# Lumazine-binding protein and a two-helix minibinder: questions and answers, mutation by mutation

What stands out on this target? A phenylalanine on one of its strands, with valines and an arginine close by: a greasy, aromatic patch with charge at its edge. The target is the lumazine-binding protein from Mycolicibacterium mucogenicum, and the binder is a 66-residue minibinder.

Target sequence: MVLVAGIGAYAYWHDHERAKQVAEIRKVINQFADASDTADTKKMATLMCREEAAQFTSDVPNASDVGPIVPGQRQAVEIAYVVIKDDTAMVGVTRPPLPTVNFDLKRENGTWKLCNA

Starting binder sequence: NNKTKEEIKKEISEALEKFKKKLEKILEKIEKLYKEGKISEKKYKTKKNVFEFMLDGVEQDLINLQ

The predicted pose of the binder on its target:
Amino acid sequence: MVLVAGIGAYAYWHDHERAKQVAEIRKVINQFADASDTADTKKMATLMCREEAAQFTSDVPNASDVGPIVPGQRQAVEIAYVVIKDDTAMVGVTRPPLPTVNFDLKRENGTWKLCNA
Amino acid sequence: NNKTKEEIKKEISEALEKFKKKLEKILEKIEKLYKEGKISEKKYKTKKNVFEFMLDGVEQDLINLQ
């Protein structure tokens, strides 16, 4: 009975922790999509890992930061899959009618960030 | 606060065009790095797909603003 109780507790903890990480990843993806849809390039950079944010913000002045705008009609993004391995993740992001695009994420200082570097 | 609907529409269009140009410049840089052999094919495809996803959204917004 003790071994069975230990296995049940481990499985519960594992499922709870994964669900928590998936929820955090979904939040990052939704925030990034909203920032992209409102052309909020400063917000987008805060959602990227250090390496990608540097690439994103280092462009010539013609591509300087844009402030947020009021969005028009837009389709919500859908998440097709989430695959987590330690501090990395792959997420399938769909905005119908476009095909699913894979986004890579990395946990940086305890926070999930977009990191396609 | 006393901006007209047309003035607001123009400001949104200009912001979207600036964002479009930023994304296009990033894609040009990714292409150049790949052609120079400075990034792998896997990294090239991953970066290209993500920024094209964003660019498609901007182009759709510009069309809808018409």
């Amino acid at each position: 009975m003790v071994l069975v109780a230990g296995i049940g507790a481990y499985a519960y903890w594992h499922d709870h922790e994964r669900a928590k990480q998936v929820a955090e990843i979904r939040k990052v993806i939704n925030q990034f999509a909203d920032a992209s849809d409102t052309a909020d390039t400063k917000k987008m950079a805060t959602l990227m890992c250090r390496e990608e944010a540097a690439q994103f913000t280092s462009d010539v002045p013609n591509a300087s930061d844009v402030g947020p705008i009021v969005p028009g009609q837009r389709q919500a993004v859908e998440i097709a899959y989430v695959v987590i391995k330690d501090d990395t993740a792959m997420v399938g992001v769909t905005r119908p009618p476009l095909p699913t695009v894979n986004f890579d994420l990395k946990r940086e200082n305890g926070t999930w960030k977009l990191c396609n570097a | 606060n006393n901006k007209t609907k047309e003035e607001i529409k123009k400001e949104i269009s200009e912001a979207l065009e600036k964002f479009k140009k930023k994304l296009e410049k990033i894609l040009e840089k990714i292409e150049k790095l790949y052609k120079e052999g400075k990034i792998s094919e896997k990294k090239y495809k991953t970066k290209k797909n993500v920024f094209e996803f964003m660019l498609d959204g901007v182009e759709q917004d510009l069309i809808n603003l018409q």

Where does the starting binder sit? The phenylalanine is the target's F103, and the binder's F53, on helix 2, packs against it and against V77, V93 and R95. Helix 1 lies along the target's A39, T41, D59 and I69.

How is each answer known? Structures and outcomes alike are computed from modeled complexes; nothing here is measured. Each trial is compared with the current lead, the best design so far.

## Trial 1: I26->K

In the starting design, the binder's I26, on helix 1, packs on the target's D59. The mutation replaces a greasy side chain with a long, positively charged one. Is the I26->K variant a weaker or stronger partner for the target?

Result: Weaker, it appears, by the prediction, so the current lead stays as it is. K26 still touches D59 and adds P61, but L16 loses I69, F51 loses F56 and F53 loses R95. The opposite charge beside D59 perhaps doesn't repay those losses.

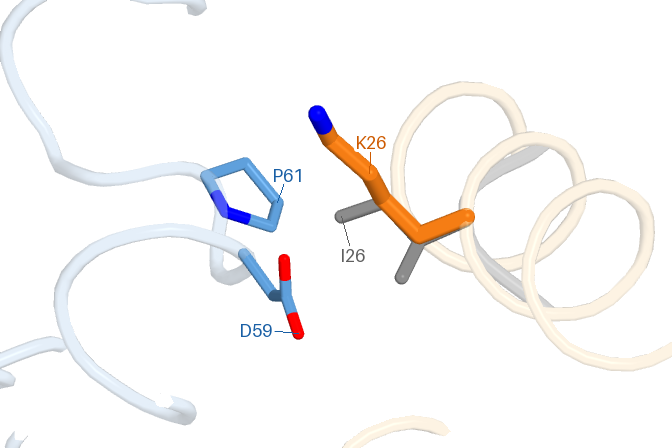
Close-up of I26->K, with the old side chain in gray, the new one in orange and the target's D59 and P61 in blue. Throughout, dashed lines are the polar contacts of just the one model drawn; only those that persist from model to model count as bonds in the text.

## Trial 2: I26->L with F53->A

Two mutations arrive together. I26 packs on the target's D59, while F53 packs on V77, V93, R95 and F103. Leucine keeps position 26 greasy; alanine removes the ring at 53. Is binding to the target preserved in the double variant?

Result: No, it's predicted to be greatly reduced, and neither mutation is kept. The model doesn't place either new side chain reliably, so there are no new contacts to read. Losing the large aromatic ring is a likely cause, though the pair can't be separated.

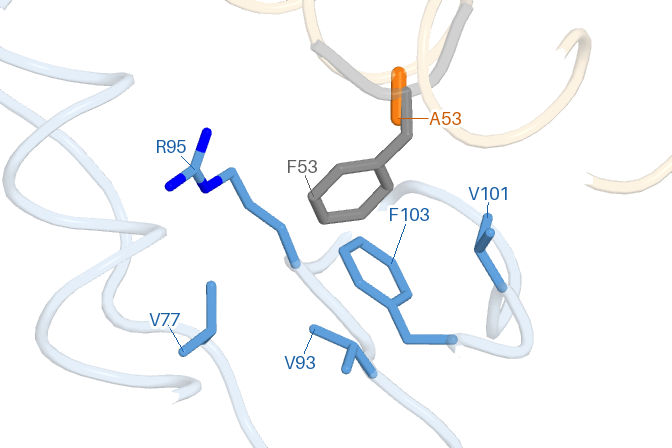
Close-up of F53->A, with the target's V77, V93, R95, V101 and F103.

## Trial 3: K29->T

K29, on helix 1, has no steady contact with the target in the current lead. Threonine is shorter and uncharged. Is this binder a worse binder after K29->T than the current lead is?

Result: Yes, it is predicted to bind worse, and K29 stays. T29 makes no steady contact either. Elsewhere, the binder's D61 now sits close to the target's D37, and two negative charges repel. That, or the loss of a positive charge from the binder, may explain the drop.

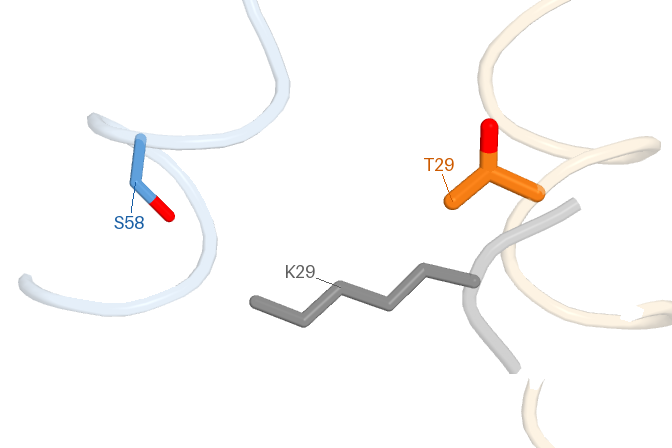
Close-up of K29->T, with the target's S58.

## Trial 4: F53->M

F53 packs on the target's V77, V93, R95 and F103. Methionine is also greasy, but flexible and without a ring. Should I prioritize F53->M when choosing which binders to make?

Result: No, deprioritize it; predicted binding falls, and F53 stays. M53 packs on F32, S36 and F103 but gives up V77, V93 and R95. A flexible chain probably fills this patch less well than an aromatic ring.

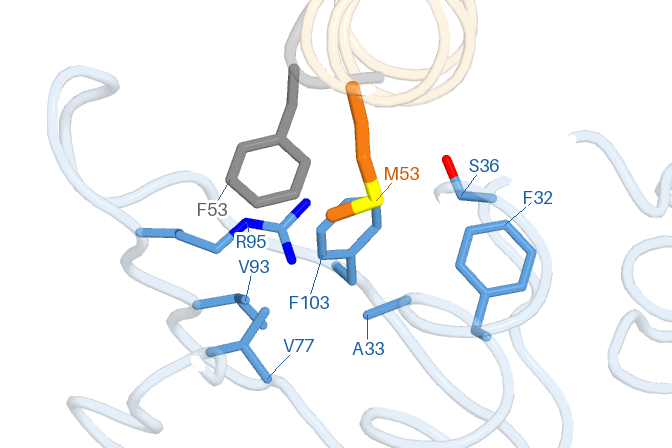
Close-up of F53->M, with the target's F32, A33, S36, V77, V93, R95 and F103.

## Trial 5: V50->L

V50, on helix 2, makes only a faint contact with the target's F103. Leucine is one carbon larger and just as greasy. Is the V50->L variant a weaker or stronger partner for the target?

Result: Stronger, it appears, by the prediction, and L50 joins the current lead. L50 packs on F32, a helix residue. Elsewhere, K29 forms a salt bridge with D59, K47 forms one with E52, and K43 packs on A117. The longer side chain likely helps by reaching F32's ring.

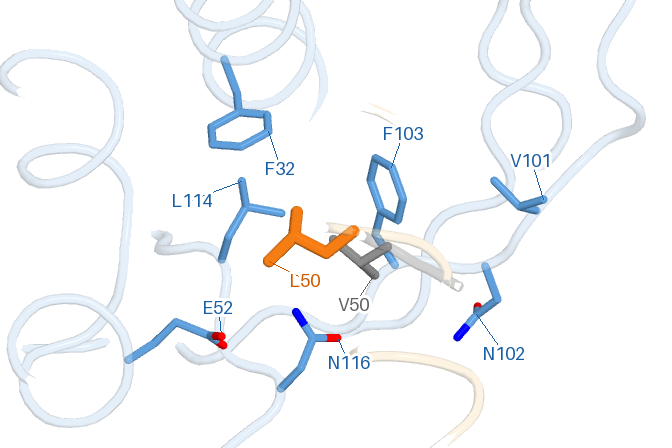
Close-up of V50->L, with the target's F32, E52, V101, N102, F103, L114 and N116.

## Trial 6: F53->L

In the current lead, F53 packs on the target's F32, A33, V77, R95 and F103, and its backbone hydrogen-bonds to R95. Leucine is greasy but smaller and not aromatic. Is binding to the target preserved in the F53->L variant?

Result: No, it's predicted to be greatly reduced, so F53 remains. L53 keeps only F103, and the backbone bond to R95 is gone; M54 picks up S36. As with methionine, the missing ring is the likely reason.

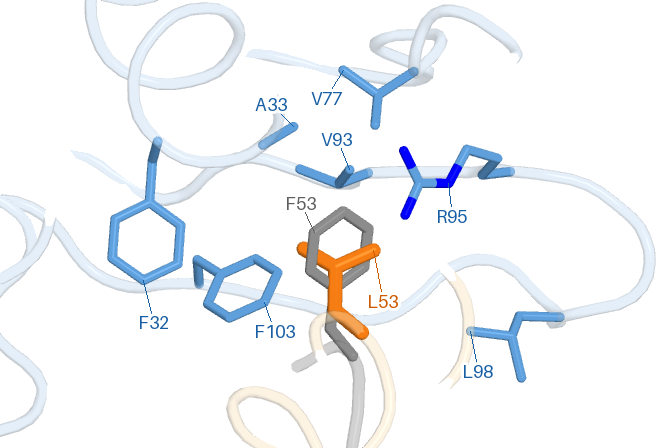
Close-up of F53->L, with the target's F32, A33, V77, V93, R95, L98 and F103.

## Trial 7: M54->H

M54, on helix 2, packs on the target's F32, M44 and F56, all greasy helix residues. Histidine brings a more polar ring. Is this binder a worse binder after M54->H than the current lead is?

Result: Yes, much worse by the prediction, and M54 stays. H54 has no reliably modeled position, so its contacts can't be read. A polar side chain facing such greasy neighbors is a plausible reason.

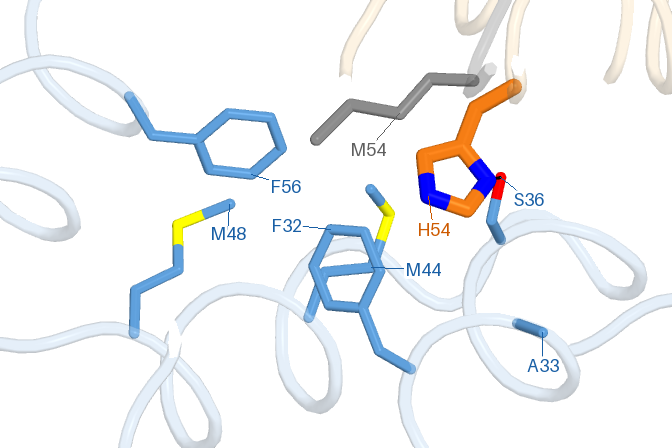
Close-up of M54->H, with the target's F32, A33, S36, M44, M48 and F56.

## Trial 8: A15->Y

A15, on helix 1, packs on the target's V66. Tyrosine is far larger, with an aromatic ring and a hydroxyl. Should I prioritize A15->Y when choosing which binders to make?

Result: Yes, prioritize it; predicted binding rises, and Y15 joins the current lead. Its side chain hydrogen-bonds to the backbone of A39, in a target loop. The likely gain is reach: a large aromatic side chain can cover surface that alanine cannot.

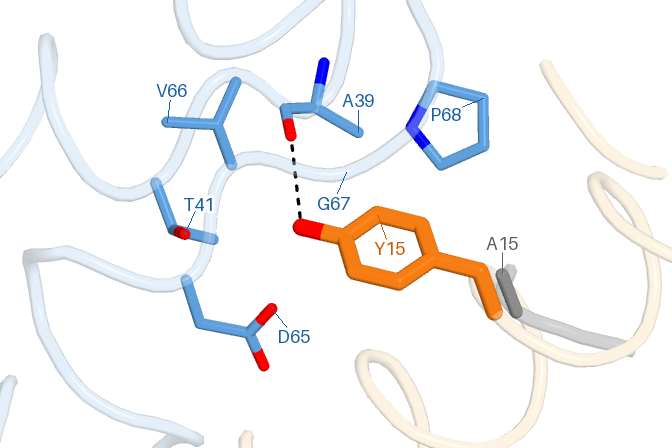
Close-up of A15->Y, with the target's A39, T41, D65, V66, G67 and P68.

## Trial 9: T46->S

T46, on helix 2, packs on the target's D104 and N116 and hydrogen-bonds to N116. Serine keeps the hydroxyl and drops a methyl group. Is the T46->S variant a weaker or stronger partner for the target?

Result: Stronger, it appears, by the prediction, and S46 joins the current lead. S46 keeps the hydrogen bond to N116 but not the packing, while Y15 now also touches P61. These contacts don't clearly explain the gain.

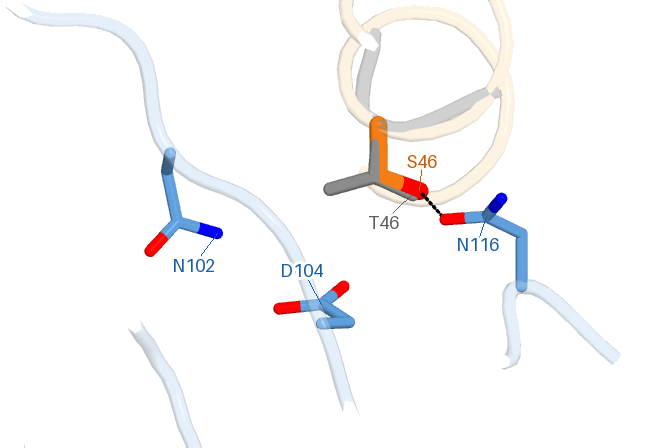
Close-up of T46->S, with the target's N102, D104 and N116.

## Trial 10: I12->E

I12, on helix 1, packs on the target's V66 and I69. Glutamate swaps a greasy side chain for a negatively charged one. Is binding to the target preserved in the I12->E variant?

Result: Preserved and improved, by the prediction, and E12 joins the current lead. E12 still packs on I69 but leaves V66, and N64 now packs on G72. Nothing in these contacts accounts for the improvement.

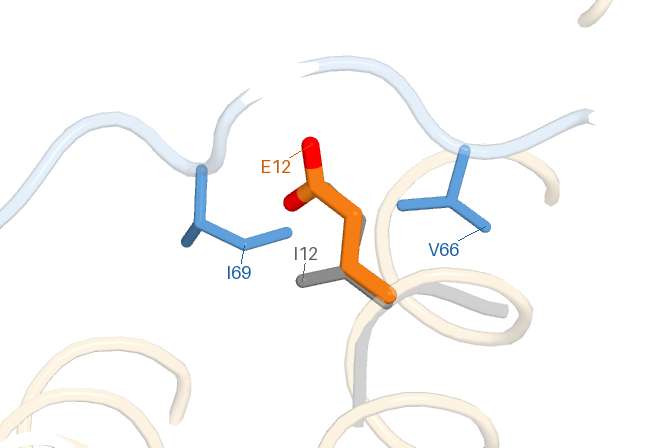
Close-up of I12->E, with the target's V66 and I69.

## Trial 11: N64->H

N64, near the end of helix 2, packs on the target's G72, in a loop. Histidine is larger and has a ring. Is this binder a worse binder after N64->H than the current lead is?

Result: No, it is predicted to bind about the same, and the current lead keeps N64. H64 packs on G72 and also P71. The extra contact seems to add little.

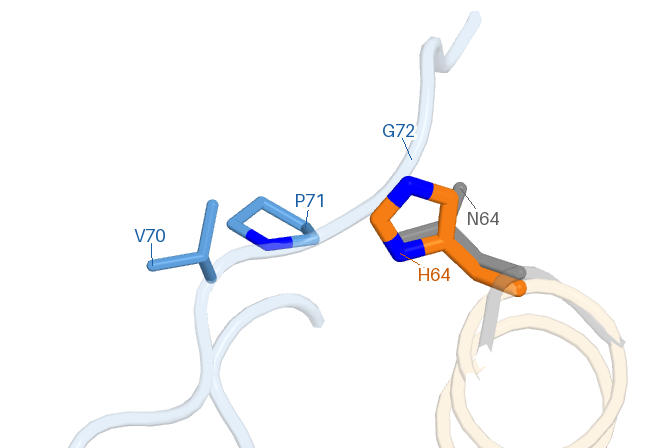
Close-up of N64->H, with the target's V70, P71 and G72.

## Trial 12: Y15->F with D61->S

Two mutations again. Y15 hydrogen-bonds to the backbone of the target's A39 and packs on A63 and V66. D61, on helix 2, packs on I69 and forms a salt bridge with R74. Phenylalanine lacks tyrosine's hydroxyl; serine is small and uncharged. Should I prioritize this pair when choosing which binders to make?

Result: No particular reason; predicted binding is essentially unchanged, and neither mutation is carried forward. F15 packs on P61 and I69, S61 hydrogen-bonds to R74, and F51 loses F56. Either each change matters little, or their effects cancel.

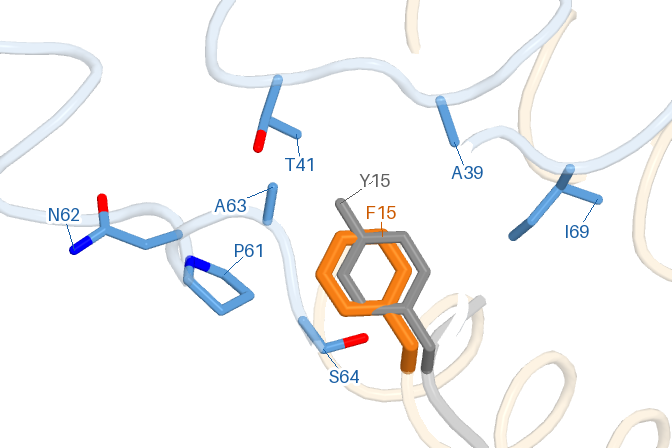
Close-up of Y15->F, with the target's A39, T41, P61, N62, A63, S64 and I69.

## Trial 13: I26->P with N64->E

I26 packs on the target's D59, and N64 packs on G72. This pair puts proline within helix 1 and a negative charge near the end of helix 2. Is the double variant a weaker or stronger partner for the target?

Result: Much weaker, it appears, by the prediction, and both mutations are dropped. P26 still touches D59, and E64 even gains a hydrogen bond to G72's backbone. But F19 and F51 lose F56, and F53 loses F32. Proline fits poorly inside a helix, a likely cause, though the pair isn't separated.

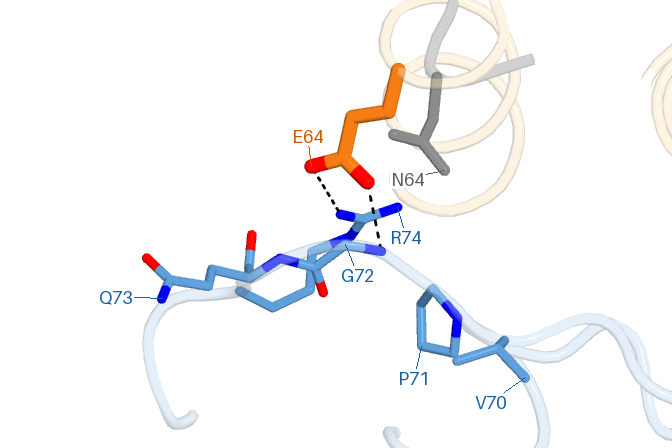
Close-up of N64->E, with the target's V70, P71, G72, Q73 and R74.

## Trial 14: Y15->V

Y15 hydrogen-bonds to A39's backbone and packs on the target's A63 and V66. Valine is greasy but much smaller, with no ring or hydroxyl. Is binding to the target preserved in the Y15->V variant?

Result: No, it's predicted to be reduced, and Y15 stays. V15 packs on V66 and I69 without the hydrogen bond. K47 gains a hydrogen bond to Q55, but F19 loses V60 and F56, and N49 loses F103. The smaller, non-aromatic side chain is the probable weakness.

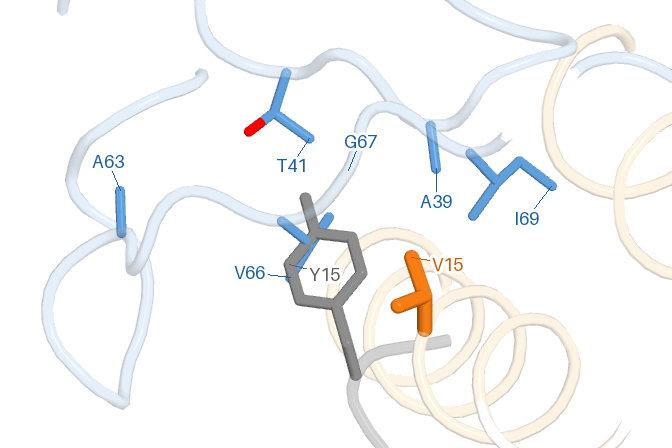
Close-up of Y15->V, with the target's A39, T41, A63, V66, G67 and I69.

## Trial 15: K47->T

K47, on helix 2, forms a salt bridge with the target's E52 and packs on N116. Threonine is shorter and uncharged. Is this binder a worse binder after K47->T than the current lead is?

Result: No, it is predicted to bind about the same, and the current lead keeps K47. T47 still packs on N116. The salt bridges to E52 and, from K29, to D59 disappear, while F19 gains P61, S46 gains D104 and M54 gains M48. Those gains may offset the lost charge pairs.

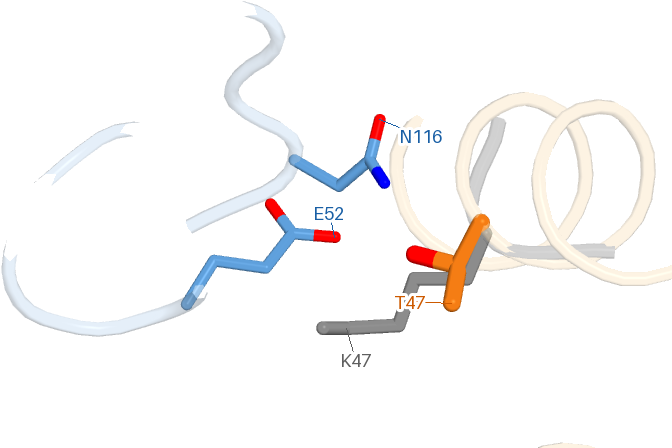
Close-up of K47->T, with the target's E52 and N116.

## Trial 16: M54->A with D61->Q

M54 packs on the target's F32, M44 and F56. D61 packs on I69 and forms a salt bridge with R74. Alanine stays nonpolar but is much smaller; glutamine is polar without a charge. Should I prioritize this pair when choosing which binders to make?

Result: Yes, prioritize it; predicted binding rises, and both mutations join the current lead. A54 makes only slight contact with S36 and M44. Q61 packs on D37 and hydrogen-bonds to Q73's backbone, E12 hydrogen-bonds to V70's backbone, and I26 adds F56. Removing a negative charge near D37 may help, but neither mutation can be credited alone.

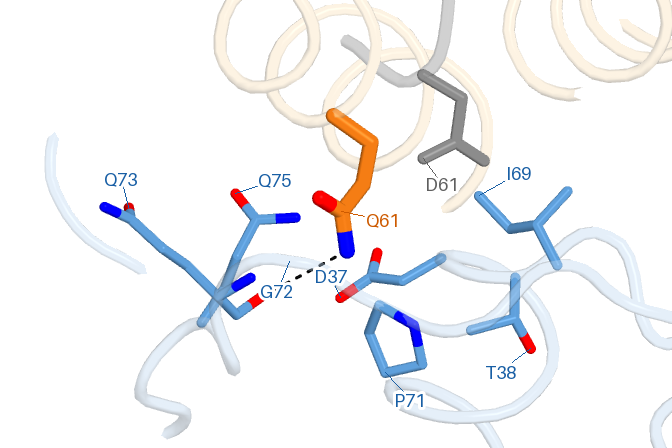
Close-up of D61->Q, with the target's D37, T38, I69, P71, G72, Q73 and Q75.

## The best design

Which design finishes first? The one from the last trial, carrying I12->E, A15->Y, T46->S, V50->L, M54->A and D61->Q. It is predicted to bind far better than the start.

Final binder sequence: NNKTKEEIKKEESEYLEKFKKKLEKILEKIEKLYKEGKISEKKYKSKKNLFEFALDGVEQQLINLQ

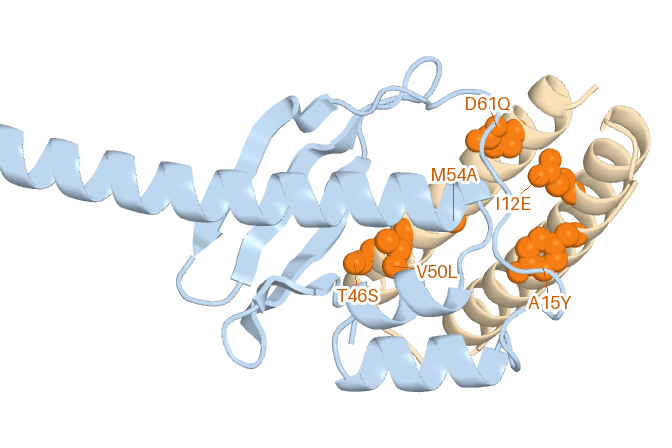
The whole final complex, with the target in pale blue, the binder in pale orange and the side chains that differ from the start as orange spheres.

## What does this target want from a binder?

The predictions favor a large aromatic side chain at binder position 53, set among the target's F32, A33, V93, R95 and F103. Methionine and leucine both fall short there, and alanine fails as part of a pair. Beside it, position 50 favors leucine, which reaches F32, F103 and L114.

On helix 1, position 15 favors a large aromatic near A39, S64 and I69; valine is worse, while phenylalanine, tested with a second change, holds level. Position 26 suits isoleucine against F56 and D59. Lysine is worse there, and proline is best avoided, though it was tested only in a pair.

Around the edges, polar groups serve well: serine at 46 for D104 and N116, and lysine at 29 for D59. Lysine at 47 pairs with E52 but seems replaceable. Glutamate at 12 is favored, for reasons the contacts leave open. At 54, histidine is a poor choice, while alanine is acceptable alongside glutamine at 61. Near D37, an uncharged side chain looks safer than a negative one, though that lesson remains tentative.